# Mutating an antibody Fv against a Domibacillus DUF1871 protein

The target is a DUF1871 domain-containing protein from Domibacillus.

Target sequence: MNETAQLNFALADVLQAFDPYKAGEGFYETEMADAIFAVHQQEDAVQLAAEIRRIYEHSFDEPMPGGNPIKLAETLLVIKNNSSCSL

Starting Fv, numbered sequentially along each chain: VH: QVQLVQSGAEVKKPGASVKVSCKASGYTFTDYVIHWVRQAPGQGLEWMGYIDPESGETKYNEKFKGKATMTSDTSASTAYMELSSLRSDDTAVYYCARRDALSRRFLGYWGQGTTVTVSS VL: DIVMTQSPSTLSASVGDRVTITCKASQSVGKRLAWYQQKPGKAPKLLISDATTLQSGVPSRFSGSGSGTEFTLTISSLQPDDFATYFCQQRTNGTSTFGQGTKLEIK

Backbone model:
Amino acid sequence: MNETAQLNFALADVLQAFDPYKAGEGFYETEMADAIFAVHQQEDAVQLAAEIRRIYEHSFDEPMPGGNPIKLAETLLVIKNNSSCSL
Amino acid sequence: QVQLVQSGAEVKKPGASVKVSCKASGYTFTDYVIHWVRQAPGQGLEWMGYIDPESGETKYNEKFKGKATMTSDTSASTAYMELSSLRSDDTAVYYCARRDALSRRFLGYWGQGTTVTVSS
Amino acid sequence: DIVMTQSPSTLSASVGDRVTITCKASQSVGKRLAWYQQKPGKAPKLLISDATTLQSGVPSRFSGSGSGTEFTLTISSLQPDDFATYFCQQRTNGTSTFGQGTKLEIK
């Protein structure tokens, strides 16, 4: 498994626990894939949180409970940044 | 045991207003928006809009903007819908509803309905 | 607004019959469609979400199919409890419309 695949699995592990609409684990497969893509495109936690919110709200057509997921976005960026610095 | 219990039937004259309540129980009230749906006598269902009890954010069907005002009281776990300037064609059963947890966007829990009758 | 058109408006059938109800959207809604059952004096009951997903506690004789603009609710062997009015609902971009309903009556 290459480093990008390892990173994506680590991101997915964190995202699997994120259940803002109380639908249960495994319900958000499409949203998680889009969120992982967003992690690779974003450097800023505020912008990443806003993009994750947009992804999930597009699927549910309801405001995301808890608002912008800033702590989730920070965690995901720490994971990404640590993997790029790994030597 | 998610439950939505609505206020009782109302009879009003044209020009009056009415406020229908929807008390939620069996879940965390702020985790789900509350939708309002009406059904005129012998007719189908019309989506009116929703309120997010966490933020107070509302979204209205354009048809009901200016007619309906949706609010909530999080301390009472209760959503409200006020209808203003009532007309005879506002006569309907009004339902509150909540998304099913295992559905992305469809309504699995419904109140029993509140009949509003507008007559002169 | 996306108009949802159901057919037929009224359907007469006997216990044991296979029945089919159709819902047509004026523009594509993908799979963002649900089916509800409503009995007189009662609130609607969600049967099928996302065009094909059977809700918990709904008998397996109910099924849904379709995507885009055309959707079908099928009851494979009609039971006495199934005589009711059926509605489809789309929800796209935070707005929603219902079909006019199909009344399923005993023959």
């Amino acid at each position: 498994m290459n480093e990008t695949a390892q990173l994506n699995f680590a991101l997915a592990d964190v995202l699997q626990a994120f259940d803002p609409y109380k639908a249960g684990e495994g319900f958000y497969e499409t949203e998680m894939a889009d969120a992982i893509f967003a992690v690779h495109q974003q450097e800023d936690a505020v912008q990443l949180a806003a993009e994750i919110r947009r992804i999930y709200e597009h699927s549910f057509d309801e405001p995301m409970p808890g608002g912008n997921p800033i702590k989730l976005a920070e965690t995901l960026l720490v994971i990404k940044n640590n993997s790029s610095c790994s030597l | 045991q998610v439950q939505l219990v609505q206020s009782g039937a109302e009879v009003k004259k044209p020009g009056a207003s009415v406020k229908v309540s929807c008390k939620a129980s069996g879940y965390t009230f702020t985790d789900y928006v509350i939708h309002w749906v009406r059904q005129a006598p012998g007719q189908g269902l019309e989506w009116m809009g929703y309120i997010d009890p966490e933020s107070g954010e509302t979204k209205y069907n354009e048809k009901f903007k200016g007619k309906a005002t949706m609010t909530s009281d999080t301390s009472a776990s209760t959503a409200y819908m006020e209808l203003s300037s009532l007309r005879s064609d506002d006569t309907a059963v009004y339902y509150c509803a909540r998304r099913d947890a295992l559905s992305r966007r469809f309504l699995g829990y419904w109140g029993q309905g509140t009949t509003v009758t507008v007559s002169s | 607004d996306i108009v949802m058109t159901q057919s037929p408006s009224t359907l007469s059938a006997s216990v044991g019959d296979r029945v089919t109800i159709t819902c047509k959207a004026s523009q594509s809604v993908g799979k963002r469609l649900a089916w509800y059952q409503q009995k007189p004096g009662k609130a609607p009951k969600l049967l099928i979400s996302d065009a094909t997903t059977l809700q918990s506690g709904v008998p397996s004789r109910f099924s849904g199919s379709g995507s885009g603009t055309e959707f079908t609710l099928t009851i494979s062997s009609l039971q006495p409890d199934d005589f009711a009015t059926y509605f489809c609902q789309q929800r796209t971009n935070g707005t929603s419309t219902f079909g006019q309903g199909t009344k399923l009556e005993i023959k």

All structures and binding outcomes here come from computational prediction, not from measurement.

## VH D31Y + VH E57F + VL T92H

Following these mutations, the complex shows impaired predicted binding against the reference, meaning the best design so far, here the starting Fv. VH Y31 rests against target K22, which the aspartate only grazes, and VH F57 keeps the glutamate's contact with target P63. VL 92 stays marginal. Elsewhere, VH R105 loses its salt bridge to target D61 and its hydrogen bond to the target H58 backbone, which may outweigh the added packing.

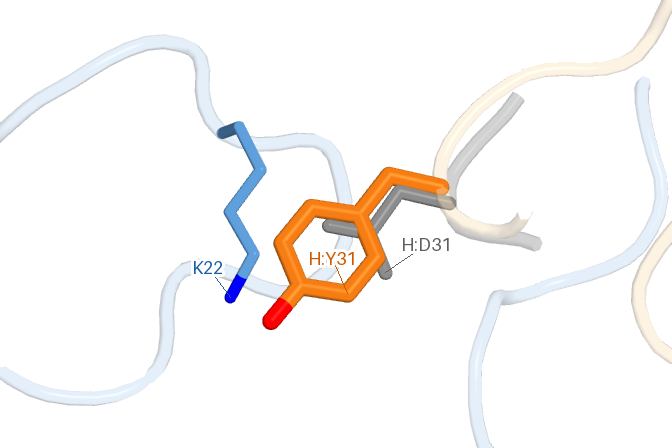
VH D31Y beside target K22, with the old side chain gray, the new one orange and the target blue. Dashes in these pictures mark polar contacts in a single prediction; the description keeps to bonds found in a majority of the models.

## VH Y32A + VH Y50V + VL R91K

Relative to the reference, this mutant is predicted to strongly disfavor complex formation. No reliable pose emerges, so we reason from the old contacts. VH Y50 lies against target P63, VL R91 pairs with target E62, and VH Y32 is peripheral. Shortening these side chains plausibly costs packing and reach, but their effects cannot be separated.

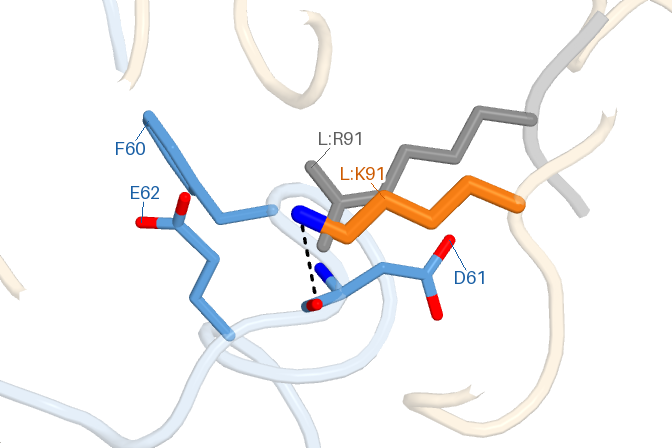
VL R91K with target F60, D61 and E62.

## VH R99Y + VL R91Y

If these mutations go ahead, the reference is expected to remain by far the better binder. Both arginines form salt bridges with target E62, and VH R99 also hydrogen-bonds to the target Y21 backbone. Tyrosine offers no positive charge to the acidic side chain, which may explain why the mutant cannot be placed with confidence.

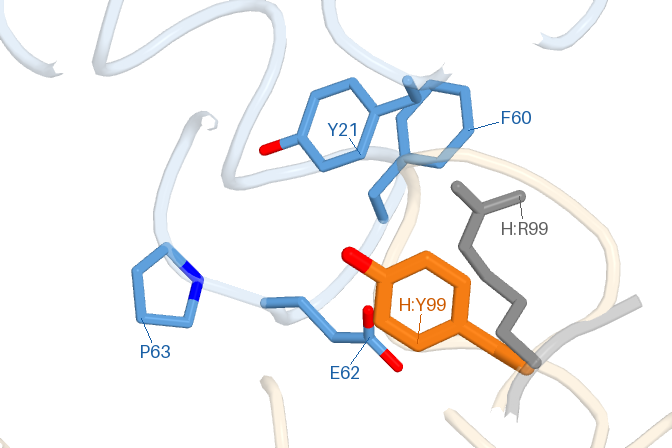
VH R99Y laid onto the reference pose, with target Y21, F60, E62 and P63.

## VH Y50I + VH E54K

This pair, compared with the reference, is predicted to reduce affinity sharply. It removes the VH Y50 ring from target P63 and reverses the charge of VH E54, which hydrogen-bonds to the target G66 backbone. Aromatic rings suit proline, and lysine cannot accept a hydrogen bond as glutamate does. Either could matter, but there is no dependable pose to inspect.

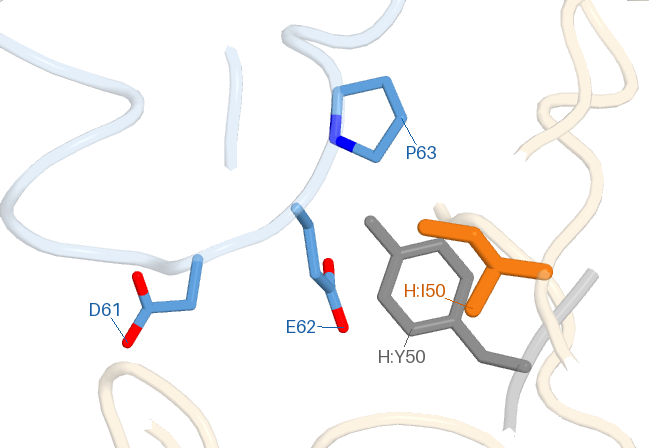
VH Y50I with target D61, E62 and P63.

## VH A101G + VL R91Y + VL G94E

It would seem that these mutations leave predicted affinity much lower, with no settled binding mode. In the reference, VL R91 pairs with target E62, the VL G94 backbone bonds to target D61, and VH A101 makes little contact. Removing a positive charge and adding a negative one beside these acids probably creates repulsion.

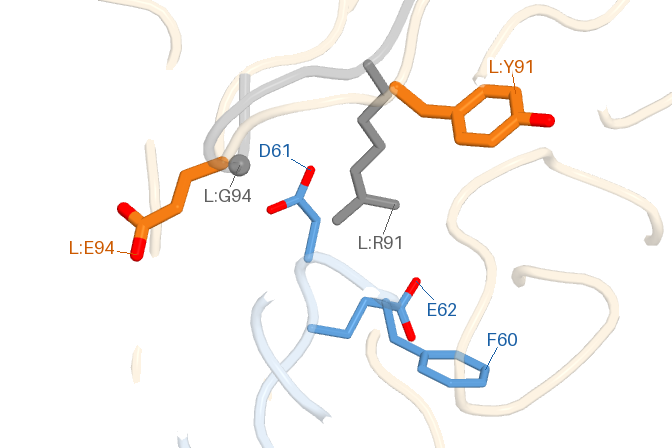
VL R91Y + VL G94E laid onto the reference pose, with target F60, D61 and E62.

## VH H35Y + VL R91Y

Following this pair of mutations, the complex shows severely impaired predicted binding. Both original residues engage target E62, VH H35 by a hydrogen bond and VL R91 by a salt bridge. Bulky tyrosines may disrupt that polar arrangement, although the mutant's structure is too uncertain to confirm it.

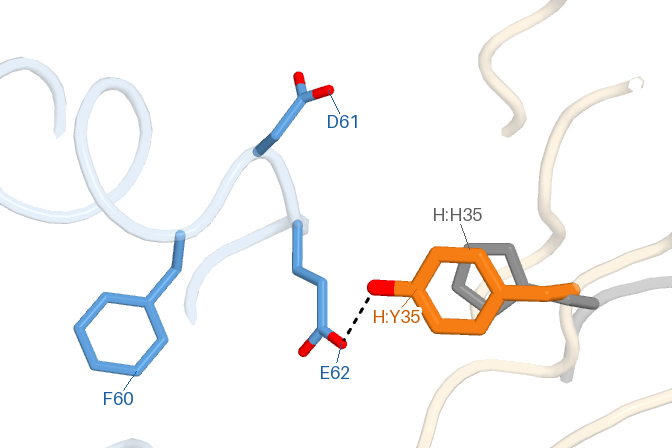
VH H35Y with target F60, D61 and E62.

## VH Y32F + VH L102S + VH R104Y

Relative to the reference, this mutant seems to favor complex formation in the prediction, and it becomes the new reference. VH Y104 gives up the arginine's salt bridge to target E31 and its bond to the target F27 backbone. It instead hydrogen-bonds to E31 while lying against target F27, E31, S59 and F60, a partly aromatic patch that should suit tyrosine.

VH F32 settles against target K22, while VH S102 loses the leucine's contact with target A23. VL R32 gains hydrogen bonding to target H58 as VH R105 loses its H58 bond and target D61 salt bridge. No single mutation can take the credit.

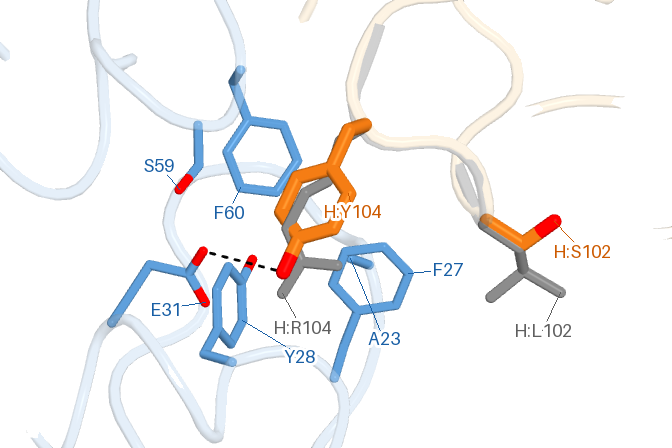
VH R104Y + VH L102S with target A23, F27, E31, S59 and F60.

## VH D52N + VH S102L + VH Y104S

If these mutations go ahead, the reference is expected to bind far better than the mutant. VH S104 only brushes target F27, abandoning the tyrosine's broad packing and its bond to target E31, the likeliest cause. VH N52 still meets target P63, and VH L102 adds little contact. New interactions, including a salt bridge from VH D31 to target K22, do not compensate.

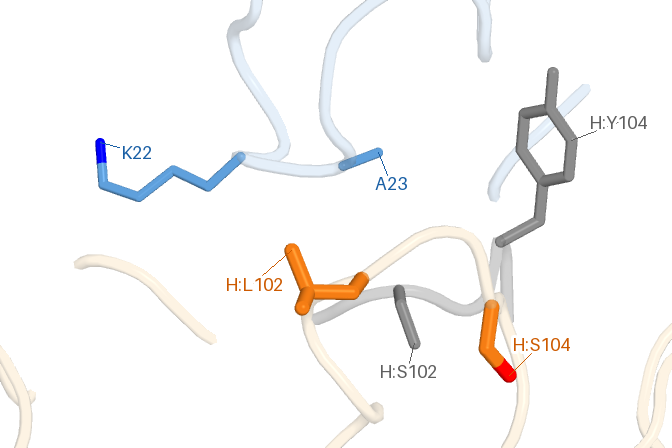
VH Y104S + VH S102L with target K22 and A23, the old binder laid onto the new pose.

## VH R99K + VH S102L + VH Y104S

This combination, compared with the reference, is predicted to reduce affinity greatly, and it yields no trustworthy pose. The VH Y104 ring is again removed. Lysine keeps the charge at VH 99 but may not bridge target Y21 and E62 as arginine's broad guanidinium group does. Its own cost is unclear, since the other mutations also appear in the preceding mutant.

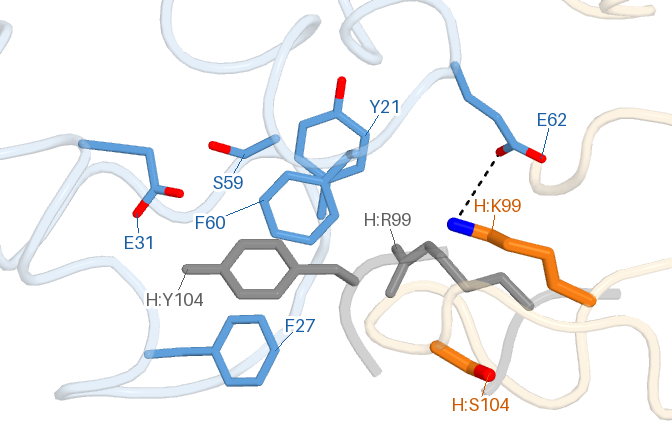
VH R99K + VH Y104S with target Y21, F27, E31, F60 and E62.

## VH D52L + VL G30D + VL R91H

It would seem that these mutations leave predicted affinity higher, and all are carried forward. VH L52 extends the contact with target P63 to P65, and a nonpolar side chain plausibly suits these prolines better than aspartate. VL H91 stays against target D61 but lacks the arginine's salt bridge to target E62, so that bridge appears dispensable here. VH R105 regains its salt bridge to D61, while VL D30 makes no consistent contact.

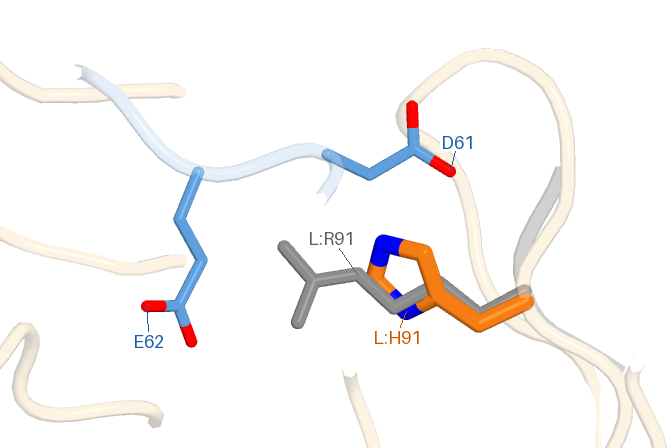
VL R91H with target D61 and E62.

## VH S103V + VL G94K

Following these mutations, the complex shows improved predicted binding, and the mutant becomes the reference. VL K94 trades the glycine's backbone hydrogen bond for packing along target E57, D61 and E62, with a salt bridge to target E57. VL R32 also gains a salt bridge to target D61 and a bond to the target H58 backbone. VH 103 still only skims target F27 and F60, so added positive charge at the acidic patch is the likelier explanation, though it is not tested alone.

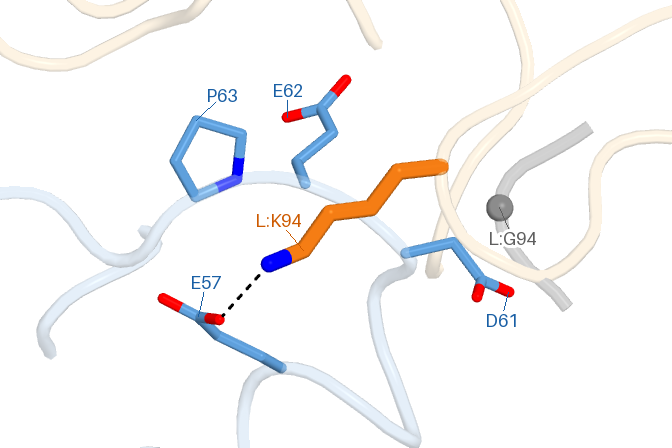
VL G94K with target E57, D61, E62 and P63.

## VH L52K + VH E54R + VL N93F

Relative to the reference, this mutant is predicted to disfavor complex formation heavily, and its placement is unreliable. Lysine brings charge to where VH L52 covers target P63 and P65, while arginine replaces the glutamate bonded to target G66. Phenylalanine might also disturb the VL N93 backbone bond to target D61. Positive charge may therefore suit only part of this surface.

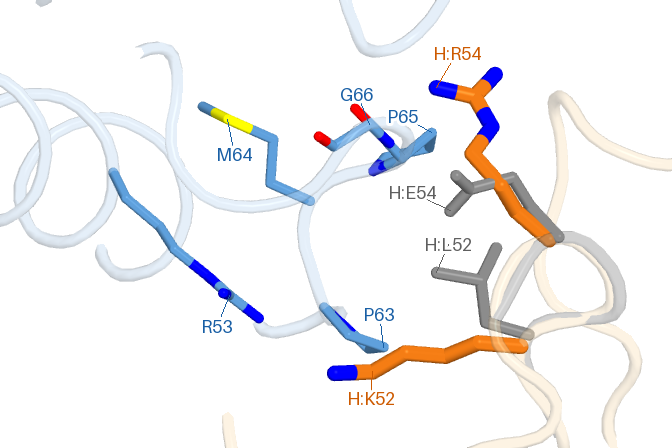
VH L52K + VH E54R laid onto the reference pose, with target R53, P63, P65 and G66.

## VH Y104R + VL H91L + VL K94G

If these mutations go ahead, the reference is expected to be roughly matched as a binder, so it is retained. VH R104 forms a salt bridge with target E31 and hydrogen-bonds to target T30 and the F27 backbone. VL L91 stays against target D61 but loses the bond to its backbone. VL G94 exchanges the target E57 salt bridge for a backbone bond to D61. Gains and losses may cancel.

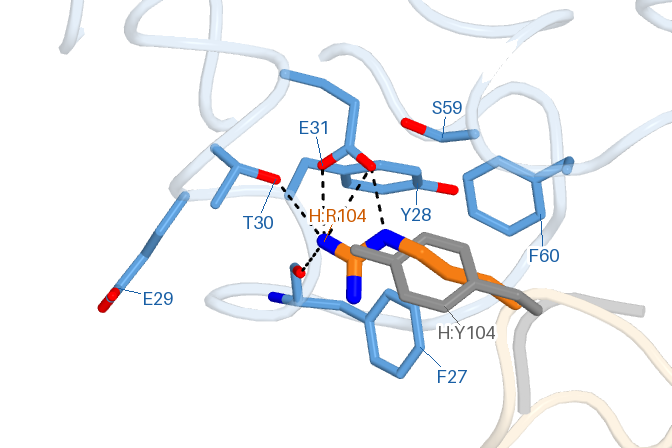
VH Y104R with target F27, T30, E31, S59 and F60.

## VH F32I + VH V33T + VH Y104G

This set, compared with the reference, is predicted to reduce affinity steeply. Glycine at VH 104 leaves target F27 and F60 scarcely touched and loses the bond to target E31, probably the main cost. VH I32 also loosens contact with target K22. A hydrogen bond from VH T33 to target E62 and a salt bridge from VH D31 to K22 do not rescue the mutant.

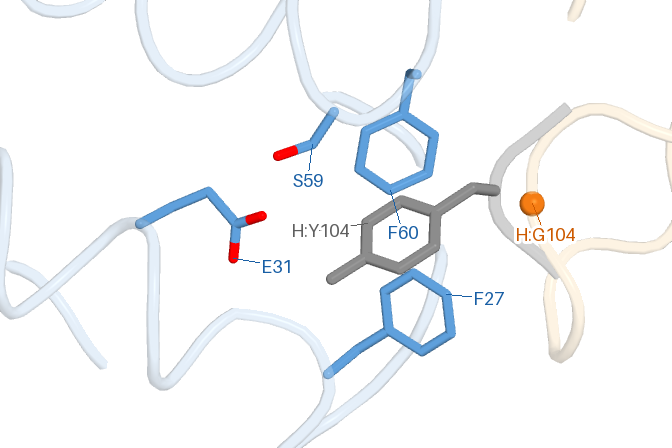
VH Y104G with target F27, E31, S59 and F60.

## VH F32Y + VH S102R + VH R105W

It would seem that these mutations leave modelled affinity lower. VH W105 makes only glancing contact, losing the arginine's salt bridge to target D61 and its bond to the target S59 backbone. The salt bridge between VH E57 and target R53 also disappears. Such losses apparently outweigh new bonds to the target backbone, from VH Y32 to K22 and from VH R102 to A23 and E25.

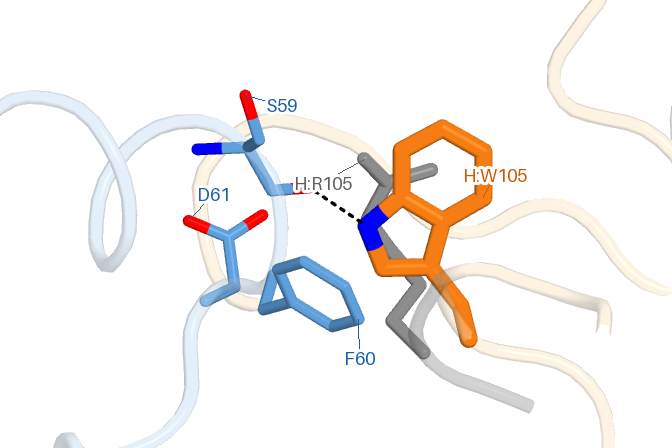
VH R105W with target S59, F60 and D61.

## VH F32Y + VH A101W + VH V103M

Following these mutations, the complex shows greatly impaired predicted binding. VH W101 presses against target Y21, A23, F60 and E62, far more contact than alanine makes, while VH 32 and 103 change little. However, VH R99 loses its packing against Y21, and VH Y104 its packing against target E31. The tryptophan may crowd more useful neighbors.

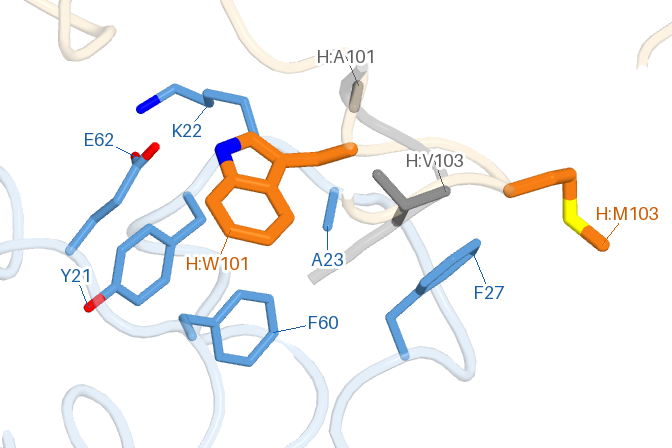
VH A101W + VH V103M with target Y21, A23, F27, F60 and E62.

## VH L52V + VH R99G + VL R32S

Relative to the reference, this mutant is computed to strongly disfavor complex formation, giving no credible pose. Each mutation shortens an engaged side chain: VH L52 on the target's P63 and P65, VH R99 on its Y21, F60 and E62, and VL R32 on its H58 and D61. Removing both arginines from the acidic loop is probably especially costly.

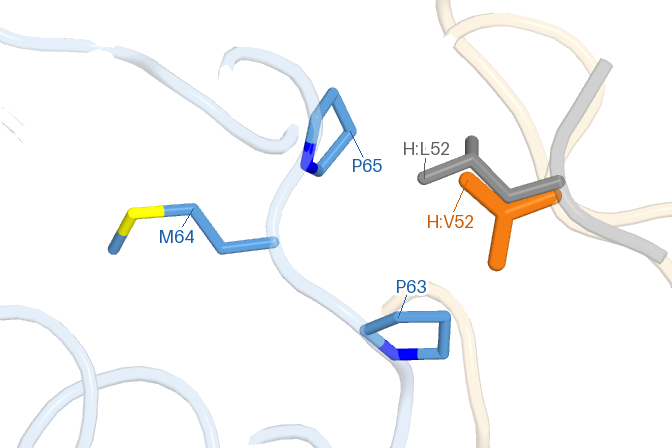
VH L52V laid onto the reference pose, with target P63, M64 and P65.

## VH R99N + VH R105K + VL T92N

If these mutations go ahead, the reference is expected to stay much the better binder. Asparagine cannot replace the VH R99 salt bridge to target E62, and lysine may not reproduce the hold of VH R105 on target S59 and D61. VL T92 is marginal. With the mutant's pose unresolved, these explanations remain inferences.

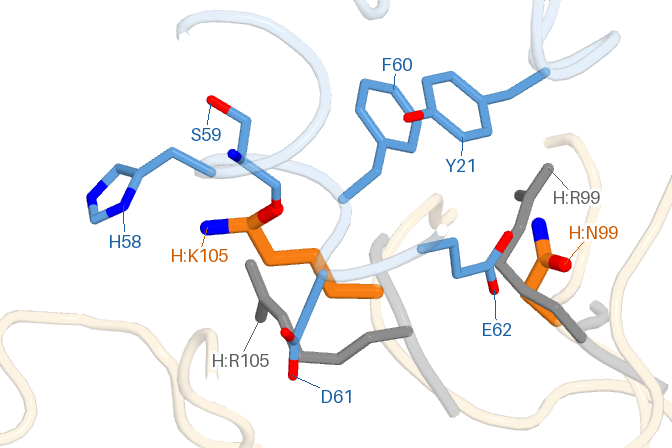
VH R105K + VH R99N with target Y21, S59, F60, D61 and E62.

## The final design

The best design carries VH Y32F + VH D52L + VH L102S + VH S103V + VH R104Y + VL G30D + VL R91H + VL G94K. It is predicted to bind far better than the starting Fv, with a confidently modelled interface.

Final sequence: VH: QVQLVQSGAEVKKPGASVKVSCKASGYTFTDFVIHWVRQAPGQGLEWMGYILPESGETKYNEKFKGKATMTSDTSASTAYMELSSLRSDDTAVYYCARRDASVYRFLGYWGQGTTVTVSS VL: DIVMTQSPSTLSASVGDRVTITCKASQSVDKRLAWYQQKPGKAPKLLISDATTLQSGVPSRFSGSGSGTEFTLTISSLQPDDFATYFCQQHTNKTSTFGQGTKLEIK

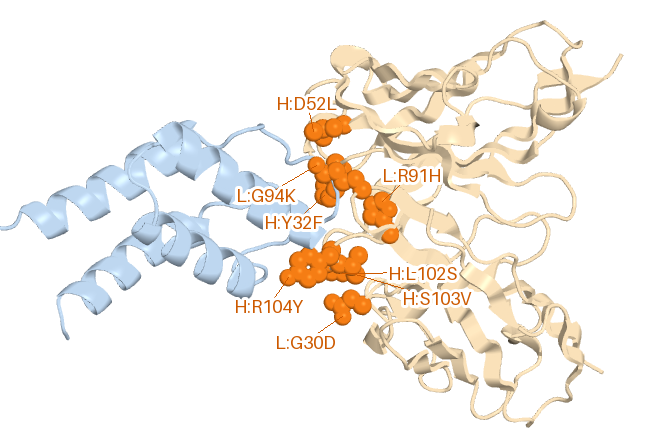
The whole final complex, with the target pale blue, the binder pale orange and side chains that differ from the start as orange spheres.

## What the target wants from a binder

The predictions favor positive charges and hydrogen-bond donors around target E57, D61 and E62. VH R99 and VH H35 engage E62, VH R105 and VL R32 pair with D61, and VL K94 reaches target E57. VL 91 need not be charged, since histidine and leucine both appear in well-ranked designs.

They also favor a large side chain capable of hydrogen bonding at VH 104, tyrosine or arginine, to span target F27, E31 and F60. Target P63 and P65 appear to prefer the aromatic and aliphatic cover of VH Y50 and VH L52, with VH E54 bonding to the target G66 backbone nearby.

Because the mutations come in groups, the warnings are inferences. The predictions disfavor mutants that replace VH R99 or VH R105, shrink VH 50 or VH 104, put tyrosine at VL 91 or tryptophan at VH 101, make VL 94 acidic, or make VH 52 or VH 54 basic.